User: The target is 2-C-methyl-D-erythritol 2,4-cyclodiphosphate synthase from Clostridium botulinum: MRIGLGYDVHKLVENRPLIIGGVTIPHDKGLLGHSDADVLVHAIMDALLGAAALGDIGKHFPDSDKNFKNISSLLLLSKVKDLINKEGYKIVNIDCTIIAQKPKMLYHIDAMKKNICKCLKLDNNMLNIKATTEEGLGFTGKEEGISANAICLLD

The starting design is an 88-residue minibinder: NKKILRELLQIQEDYLEGKLSDKEVLKMVEGYYKYLKENPDKYSKEVLKAAKIGLIYWNWRVVDGRSDDEMMKSAVKNLIEYIKELLQ

Co-folded model of the target and the binder:
């Protein structure tokens, strides 16, 4: 069995849709990045790649590659699943935390789980997503960015 | 405030029902956002924010060509629920 850890952060900017876990969440700011900047999906991708010892997102999907501009992170997640399956691994479970001061995440968590579990071919009880604020502290608490952590177990 | 929210809501519902095209919705939402921004003392910040979110989504869809049909329908449904919460 192998463990992996992923962490990602994206800057909140005006005039982009906010997409987390494949859910477009009503908010007047969104996350900046070359893909759709889905911070939760990116953290999960890094956890999976880490557990398989395949490097990180930047190795497989570099920012310099224009083919990935504004691409759906769920599409990239499917590619990561294929990579770990090719190495002979299967996902046992994933646990995640979204760190965001605003907007409120709780209403959207079930839809995020549905999108990610569908993408990874996981039963609903194999993925857990939590959300927390930063108590108004630091860049997440001051709404300058959103971060996410993920941990996974591969068998 | 409630009248404009109901009108914004109806535009999103009309899109989901196939009554309005992408370009028609963008034009309508642009008009509402401009009007609200030019009249900041007449309407709440929440009404302006709802129109701004709509403008972000429809620019992303129409101008940037970024969202597919399924993603846009999901985003519109979430915007509808957001507006409904403001109407309560």
């Amino acid at each position: 069995m192998r463990i992996g850890l992923g962490y990602d952060v994206h800057k909140l900017v005006e005039n982009r849709p906010l997409i987390i876990g494949g859910v477009t969440i009503p908010h007047d700011k969104g996350l900046l990045g070359h893909s759709d900047a889905d911070v939760l999906v990116h953290a999960i991708m890094d956890a999976l790649l880490g557990a398989a010892a395949l490097g990180d997102i930047g190795k497989h999907f570099p920012d310099s590659d224009k083919n990935f501009k504004n691409i759906s992170s769920l599409l990239l997640l499917s590619k990561v699943k294929d990579l770990i399956n090719k190495e002979g691994y299967k996902i046992v479970n994933i646990d995640c935390t979204i760190i965001a001061q605003k907007p409120k995440m709780l209403y959207h968590i079930d839809a995020m789980k549905k999108n990610i579990c569908k993408c990874l071919k996981l039963d609903n009880n194999m993925l857990n997503i939590k959300a927390t604020t930063e108590e108004g502290l630091g860049f997440t608490g001051k709404e300058e960015g959103i971060s996410a952590n993920a941990i996974c177990l591969l068998d | 405030n409630k009248k404009i929210l109901r009108e914004l809501l109806q535009i999103q519902e009309d899109y989901l029902e196939g009554k309005l095209s992408d370009k028609e919705v963008l034009k309508m939402v642009e008009g509402y956002y401009k009007y609200l921004k030019e009249n900041p003392d007449k309407y709440s910040k929440e009404v302006l924010k709802a129109a701004k979110i709509g403008l972000i989504y429809w620019n992303w869809r129409v101008v940037d060509g970024r969202s597919d049909d399924e993603m846009m329908k999901s985003a519109v449904k979430n915007l509808i629920e957001y507006i409904k919460e403001l109407l309560q």

Where does it sit?

Reply: All structures and binding effects here are predictions, not measurements. The binder's third and fourth helices lie against a stretch of the target, mostly loop, from Glu14 to Asp28. The binder's Trp60 and Arg66 also reach target Asn70. Each trial mutates the best binder so far, called the parent.

User: Does I53H+R66H retain, exceed or fall short of the parent's binding?

Reply: It is predicted to fall far short. In helix 3, Ile53 rests against target Pro26 and His27, while the more polar histidine keeps only His27. In the loop, His66 trades packing against target Asn70 for a hydrogen bond to its backbone. Contacts form with target Ser72, but packing against target Arg16 and Asp28 thins. Neither mutation can be blamed alone.

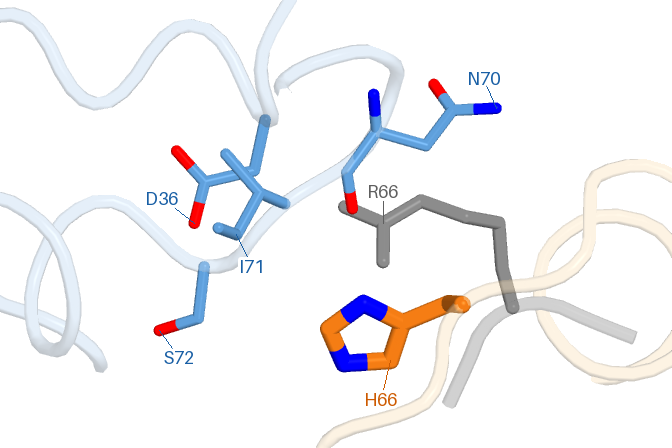
R66H is shown near target Asp36, Asn70 and Ser72, with the old side chain gray, the new one orange and target residues blue. In every panel, a dashed line is a polar contact in that particular model; only those that persist from model to model count as bonds in the text.

User: Which binds more tightly, the I56Q variant or the parent?

Reply: The parent does, in the predictions. Ile56, in helix 3, lies against target Asn15, Arg16, Pro17 and Asp28. Glutamine hydrogen-bonds to that aspartate's backbone but leaves the arginine and proline, suggesting that the bond cannot repay the lost packing.

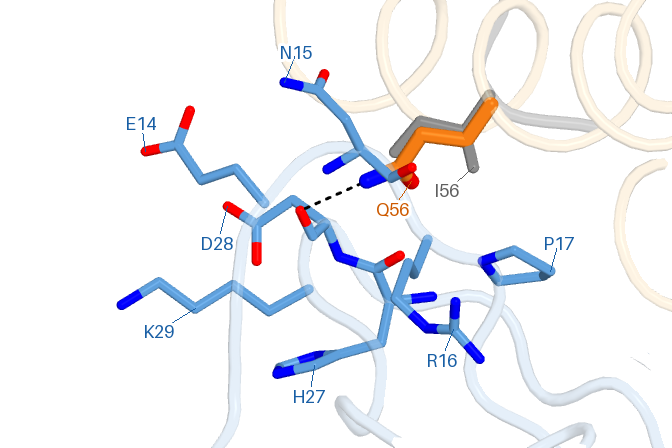
I56Q is shown with target Asn15, Arg16, Pro17 and Asp28.

User: How does W60R+Y82F stack up against the parent?

Reply: Behind it on predicted binding. Trp60, in helix 3, touches target Arg16, Pro17 and Asn70. Arginine keeps the proline contact but brings a positive charge close to target Arg16, while Phe82 preserves helix 4's contact with target Pro26. Repulsion is a plausible cause, though the pair does not isolate it.

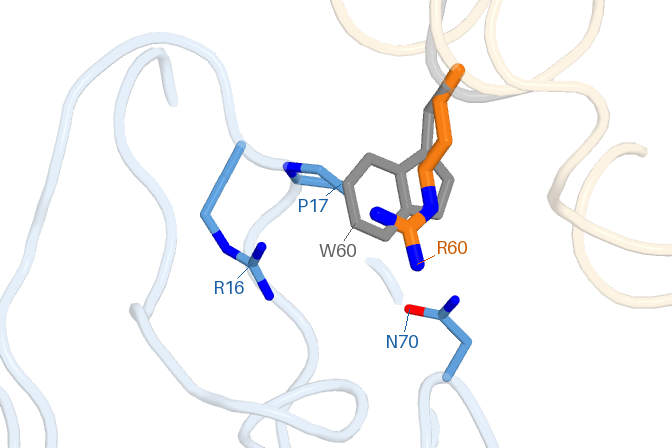
W60R is shown with target Arg16, Pro17 and Asn70.

User: In what direction, if any, does Y57E+R66V move binding?

Reply: Slightly upward, by prediction, so this becomes the parent. Glu57, in helix 3, meets target Thr24 as tyrosine does. The shorter Val66 only grazes target Asn70, and the binder's Met71 loses target Ile19. These contacts do not explain the gain.

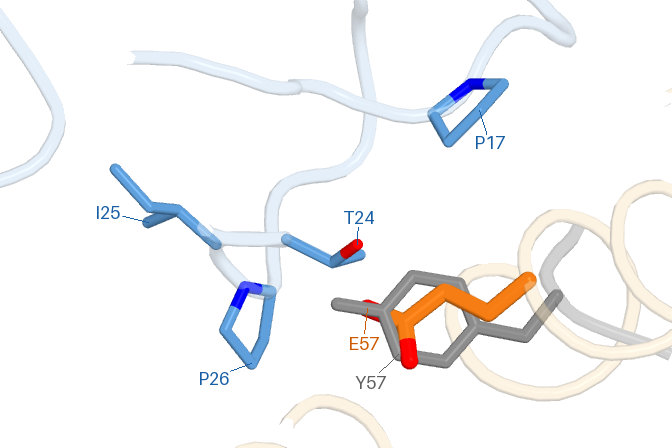
Y57E is shown with target Pro17, Thr24, Ile25 and Pro26.

User: Does M71Y match, exceed or fall short of the parent?

Reply: Its computed binding falls short. Met71, in helix 4, just brushes target Gly22 and Ser72. Tyrosine reaches target Leu74, and the binder's Lys49 gains a salt bridge to target Asp28. The rigid ring may fit less well than flexible methionine, but the contacts show no clear penalty.

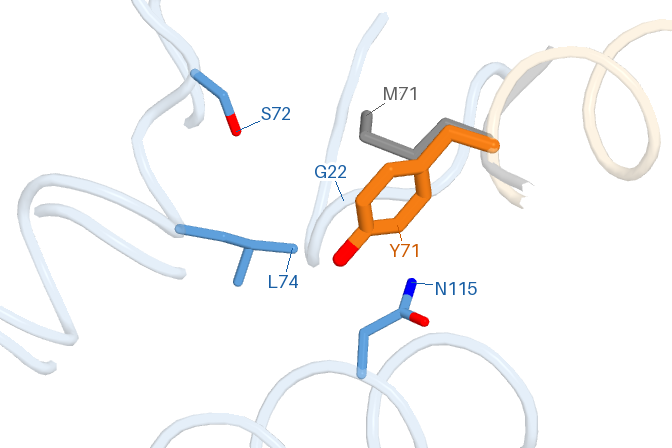
M71Y is shown with target Gly22, Ser72, Leu74 and Asn115.

User: Compare K49S+E57Y with the parent: which binds more tightly?

Reply: The parent, by a large predicted margin. Shortening Lys49 in helix 3 removes its contact with target Asp28. The restored Tyr57 touches target Pro17 as well as Thr24, and target Ile19 switches partners from the binder's Trp60 to Met71. Losing a positive charge beside an aspartate may hurt, though K49S is not tested alone.

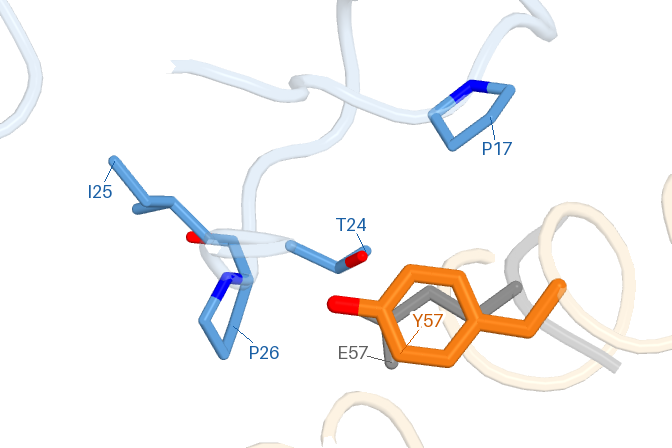
E57Y is shown with target Pro17, Thr24, Ile25 and Pro26.

User: Where does I56H+W60D stand against the parent?

Reply: Far behind in modelled binding, with no reliable placement on the target. In the parent, Ile56 and Trp60 both cover target Arg16 and Pro17, and the tryptophan also reaches target Ile19, Asp36 and Asn70. Two polar replacements probably remove too much nonpolar surface.

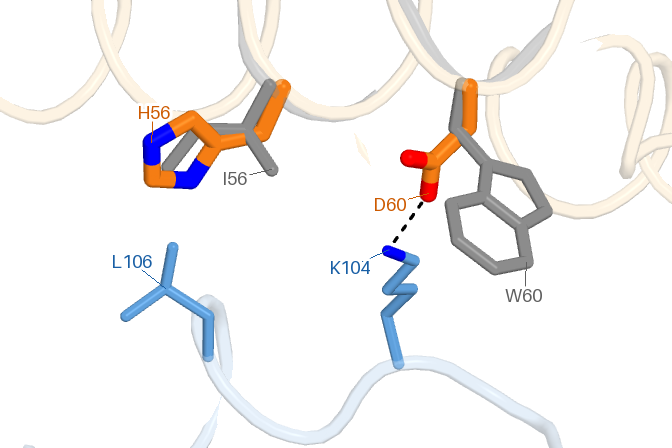
I56H+W60D is shown near target Lys104 and Leu106, with the old binder laid onto the new pose.

User: Which way, if any, does I56F shift binding?

Reply: Downward, the predictions say. Phenylalanine contacts target Glu14, Asn15 and Asp28 but, like glutamine, gives up target Arg16 and Pro17. Being hydrophobic seems insufficient here, and isoleucine's compact, branched shape probably matters.

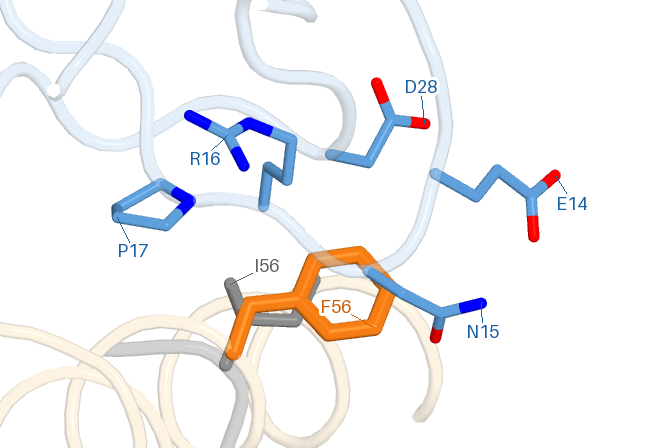
I56F is shown with target Glu14, Asn15, Arg16, Pro17 and Asp28.

User: Does W60Y+M71E retain, exceed or fall short of the parent's binding?

Reply: It is expected to fall far short. The pair shrinks the ring lying against target Pro17 and Ile19 and puts a charge where methionine skims target Gly22 and Ser72. The resulting pose is too uncertain to read, and this trial alone cannot separate the two effects.

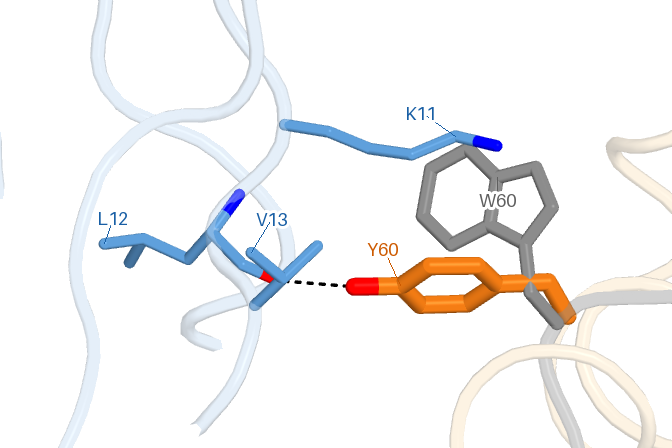
W60Y is shown near target Lys11, Leu12 and Val13, with the old binder laid onto the new pose.

User: Between W60R alone and the parent, which binds more tightly?

Reply: The parent is predicted to, by far, and the variant has no dependable pose. This isolates arginine at position 60 as harmful in this parent, probably through lost aromatic packing and repulsion from target Arg16.

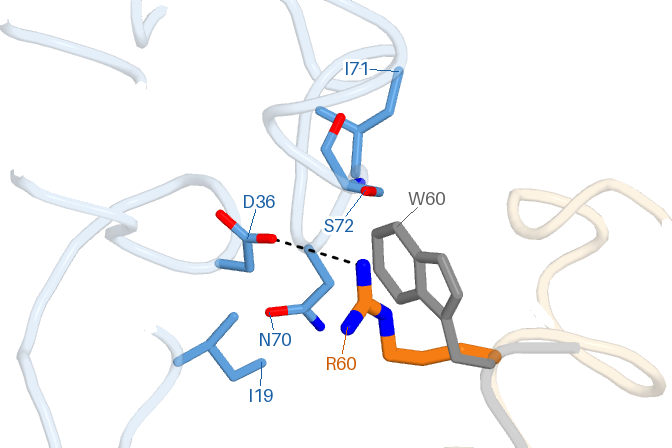
W60R is shown near target Ile19, Asp36 and Asn70, with the old binder laid onto the new pose.

User: How does E57T stack up?

Reply: Roughly level in predicted binding, so the parent stays. Threonine has no lasting contact with target Thr24, while the binder's Met71 regains target Ile19. Either the changes offset each other or the glutamate's contact contributes little.

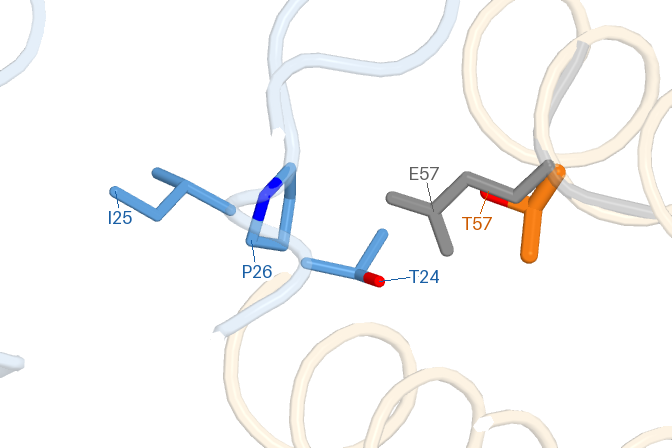
E57T is shown with target Thr24, Ile25 and Pro26.

User: In what direction, if any, does V29L+N59Q move binding?

Reply: Computed binding stays about where it is, and neither mutation is kept. Position 29 in helix 2 and position 59 in helix 3 make no persistent target contact before or after. Elsewhere, the binder's Lys49 forms a salt bridge with target Asp28 and its Val66 engages target Asn70 and Ile71, without evident benefit.

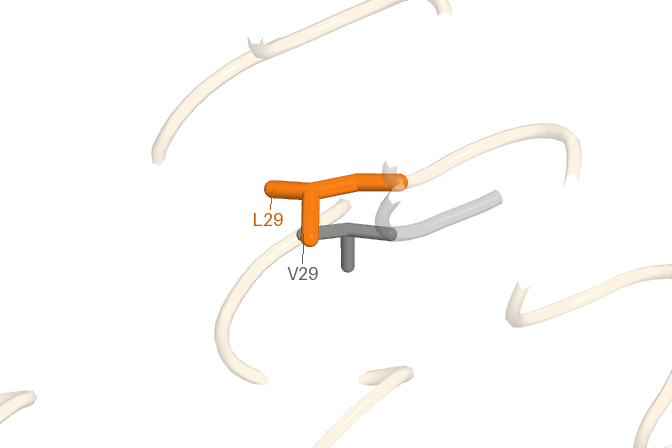
V29L is shown, with no target residue close enough to draw.

User: Does I53Q+Y82V match, exceed or fall short of the parent?

Reply: Its predicted binding falls far short, and its placement is uncertain. The parent's Ile53 and Tyr82 converge on target Pro26 from different helices. A polar glutamine and a short valine may leave that nonpolar ring poorly covered, though their separate costs are unknown.

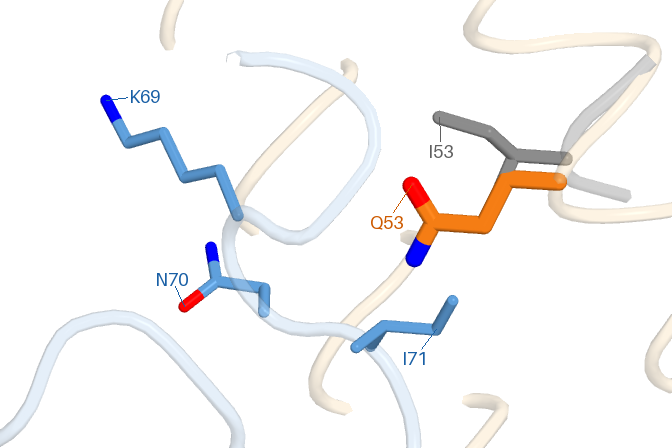
I53Q is shown near target Lys69, Asn70 and Ile71, with the old binder laid onto the new pose.

User: Compare W60Y alone with the parent: which binds more tightly?

Reply: The W60Y variant, according to the predictions, and it becomes the parent. Tyrosine keeps target Pro17, Ile19 and Asn70 while releasing the charged target residues Arg16 and Asp36. The smaller ring may fit the nonpolar patch more neatly. This also implicates M71E in the earlier W60Y+M71E loss, at least alongside tyrosine.

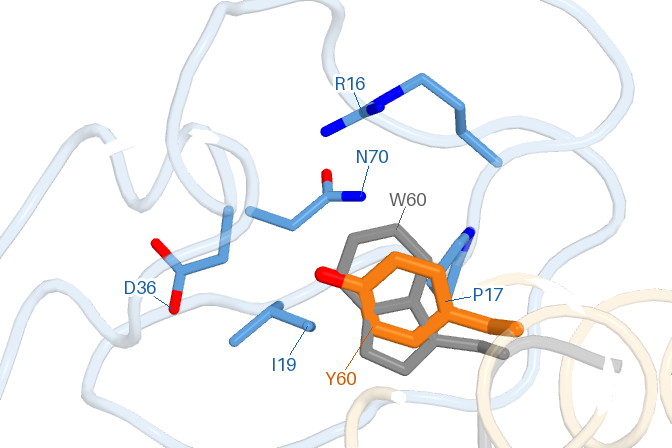
W60Y is shown with target Arg16, Pro17, Ile19, Asp36 and Asn70.

User: How does E57H+Y60W fare against the parent?

Reply: It trails in modelled binding. His57 keeps target Thr24 and adds Pro26, tryptophan recovers target Arg16 and Asp36, and the binder's Glu70 gains a salt bridge to target Lys118. Extra contacts need not mean a better fit. The loss agrees with a preference for Tyr60, but histidine's share is unresolved.

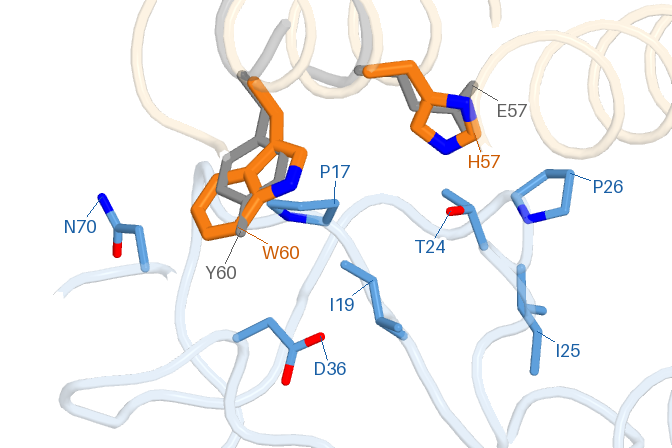
E57H+Y60W is shown with target Pro17, Ile19, Thr24, Pro26, Asp36 and Asn70.

User: Which way, if any, does I53W+M71L move binding?

Reply: Sharply downward, by prediction, and the variant cannot be placed reliably. In the parent, Ile53 fits against target Pro26, His27 and Asp28, while Met71 makes only glancing contact with target Gly22. Tryptophan may be too bulky for the space isoleucine fills, but a cost from the leucine cannot be excluded.

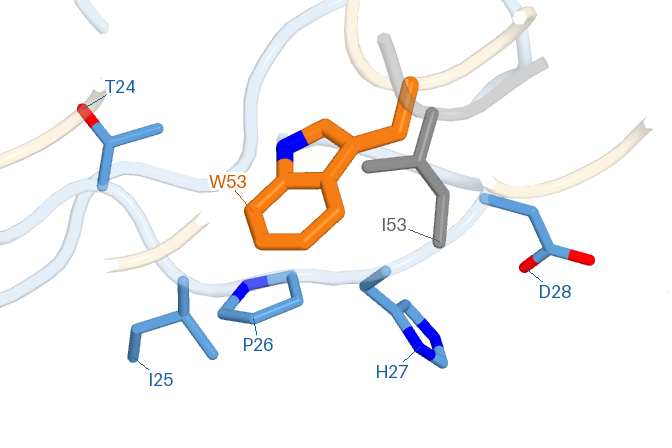
I53W is shown with target Thr24, Ile25, Pro26, His27 and Asp28.

User: Does V66R+M72Q retain, exceed or fall short of the parent's binding?

Reply: It is predicted to exceed it, and both mutations are kept. Valine only rests against target Asn70, whereas the restored arginine, long and polar at its tip, also hydrogen-bonds to it. The binder's position 72, in helix 4, has no stable target contact either way, and its Asn78 gains target His108. The hydrogen bond may help, but neither mutation is isolated, and the earlier pair that removes this arginine comes out slightly ahead.

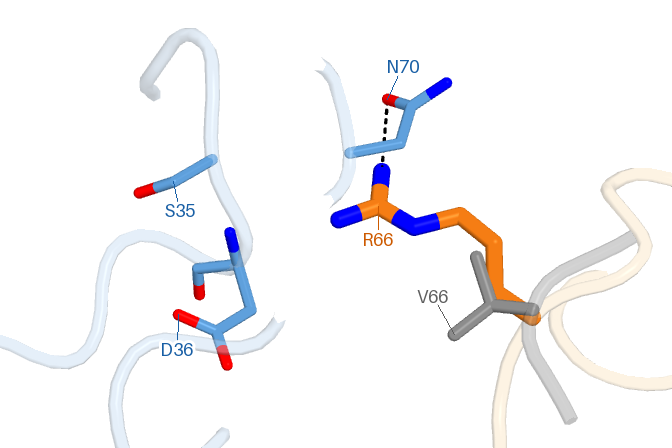
V66R is shown with target Ser35, Asp36 and Asn70.

User: Which design is best overall?

Reply: The one from that last trial, whose predicted binding is far better than the starting design's and whose interface is modelled with confidence. It differs from the start by Y57E+W60Y+M72Q, since position 66 is back to arginine.

Its sequence is: NKKILRELLQIQEDYLEGKLSDKEVLKMVEGYYKYLKENPDKYSKEVLKAAKIGLIEWNYRVVDGRSDDEMQKSAVKNLIEYIKELLQ

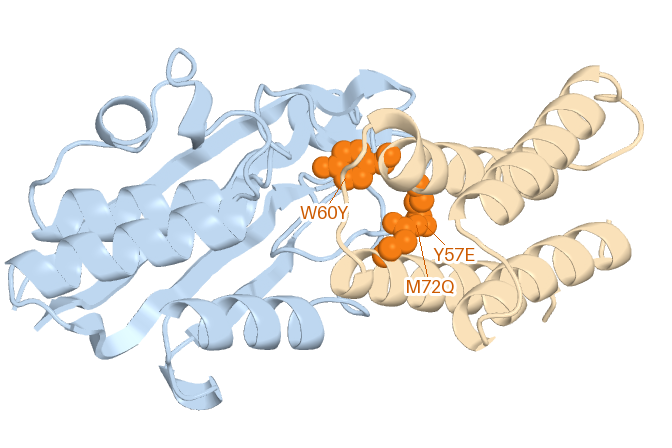
The whole final complex is shown with the target pale blue, the binder pale orange and the side chains that differ from the start as orange spheres.

User: What does this target want from a binder?

Reply: The predictions favor well-fitted nonpolar side chains on helix 3, covering the target's Pro17 and Pro26. Isoleucine suits binder position 56, where both glutamine and phenylalanine lose target Arg16 and Pro17. It also seems to suit position 53, where variants with histidine, glutamine or tryptophan fall far behind, though each carries a second mutation. Position 60 favors an aromatic ring over target Pro17 and Ile19, with tyrosine ahead of tryptophan.

Around that core, the best design keeps Lys49 beside target Asp28 and Lys52 in a salt bridge with target Glu14. Its Arg66 hydrogen-bonds to target Asn70, its Asn78 bonds to the backbone of target Thr24, and its Tyr82 covers target Pro26, although none of these positions is tested alone. At binder position 57, glutamate and threonine do about equally well.

The predictions argue against arginine at binder position 60, close to target Arg16, and against tyrosine or glutamate in place of the binder's Met71. Paired mutations also suggest caution with aspartate at 60 and with shortening Lys49 or Tyr82. An added hydrogen bond or salt bridge does not reliably improve modelled binding, so preserving the central fit comes first.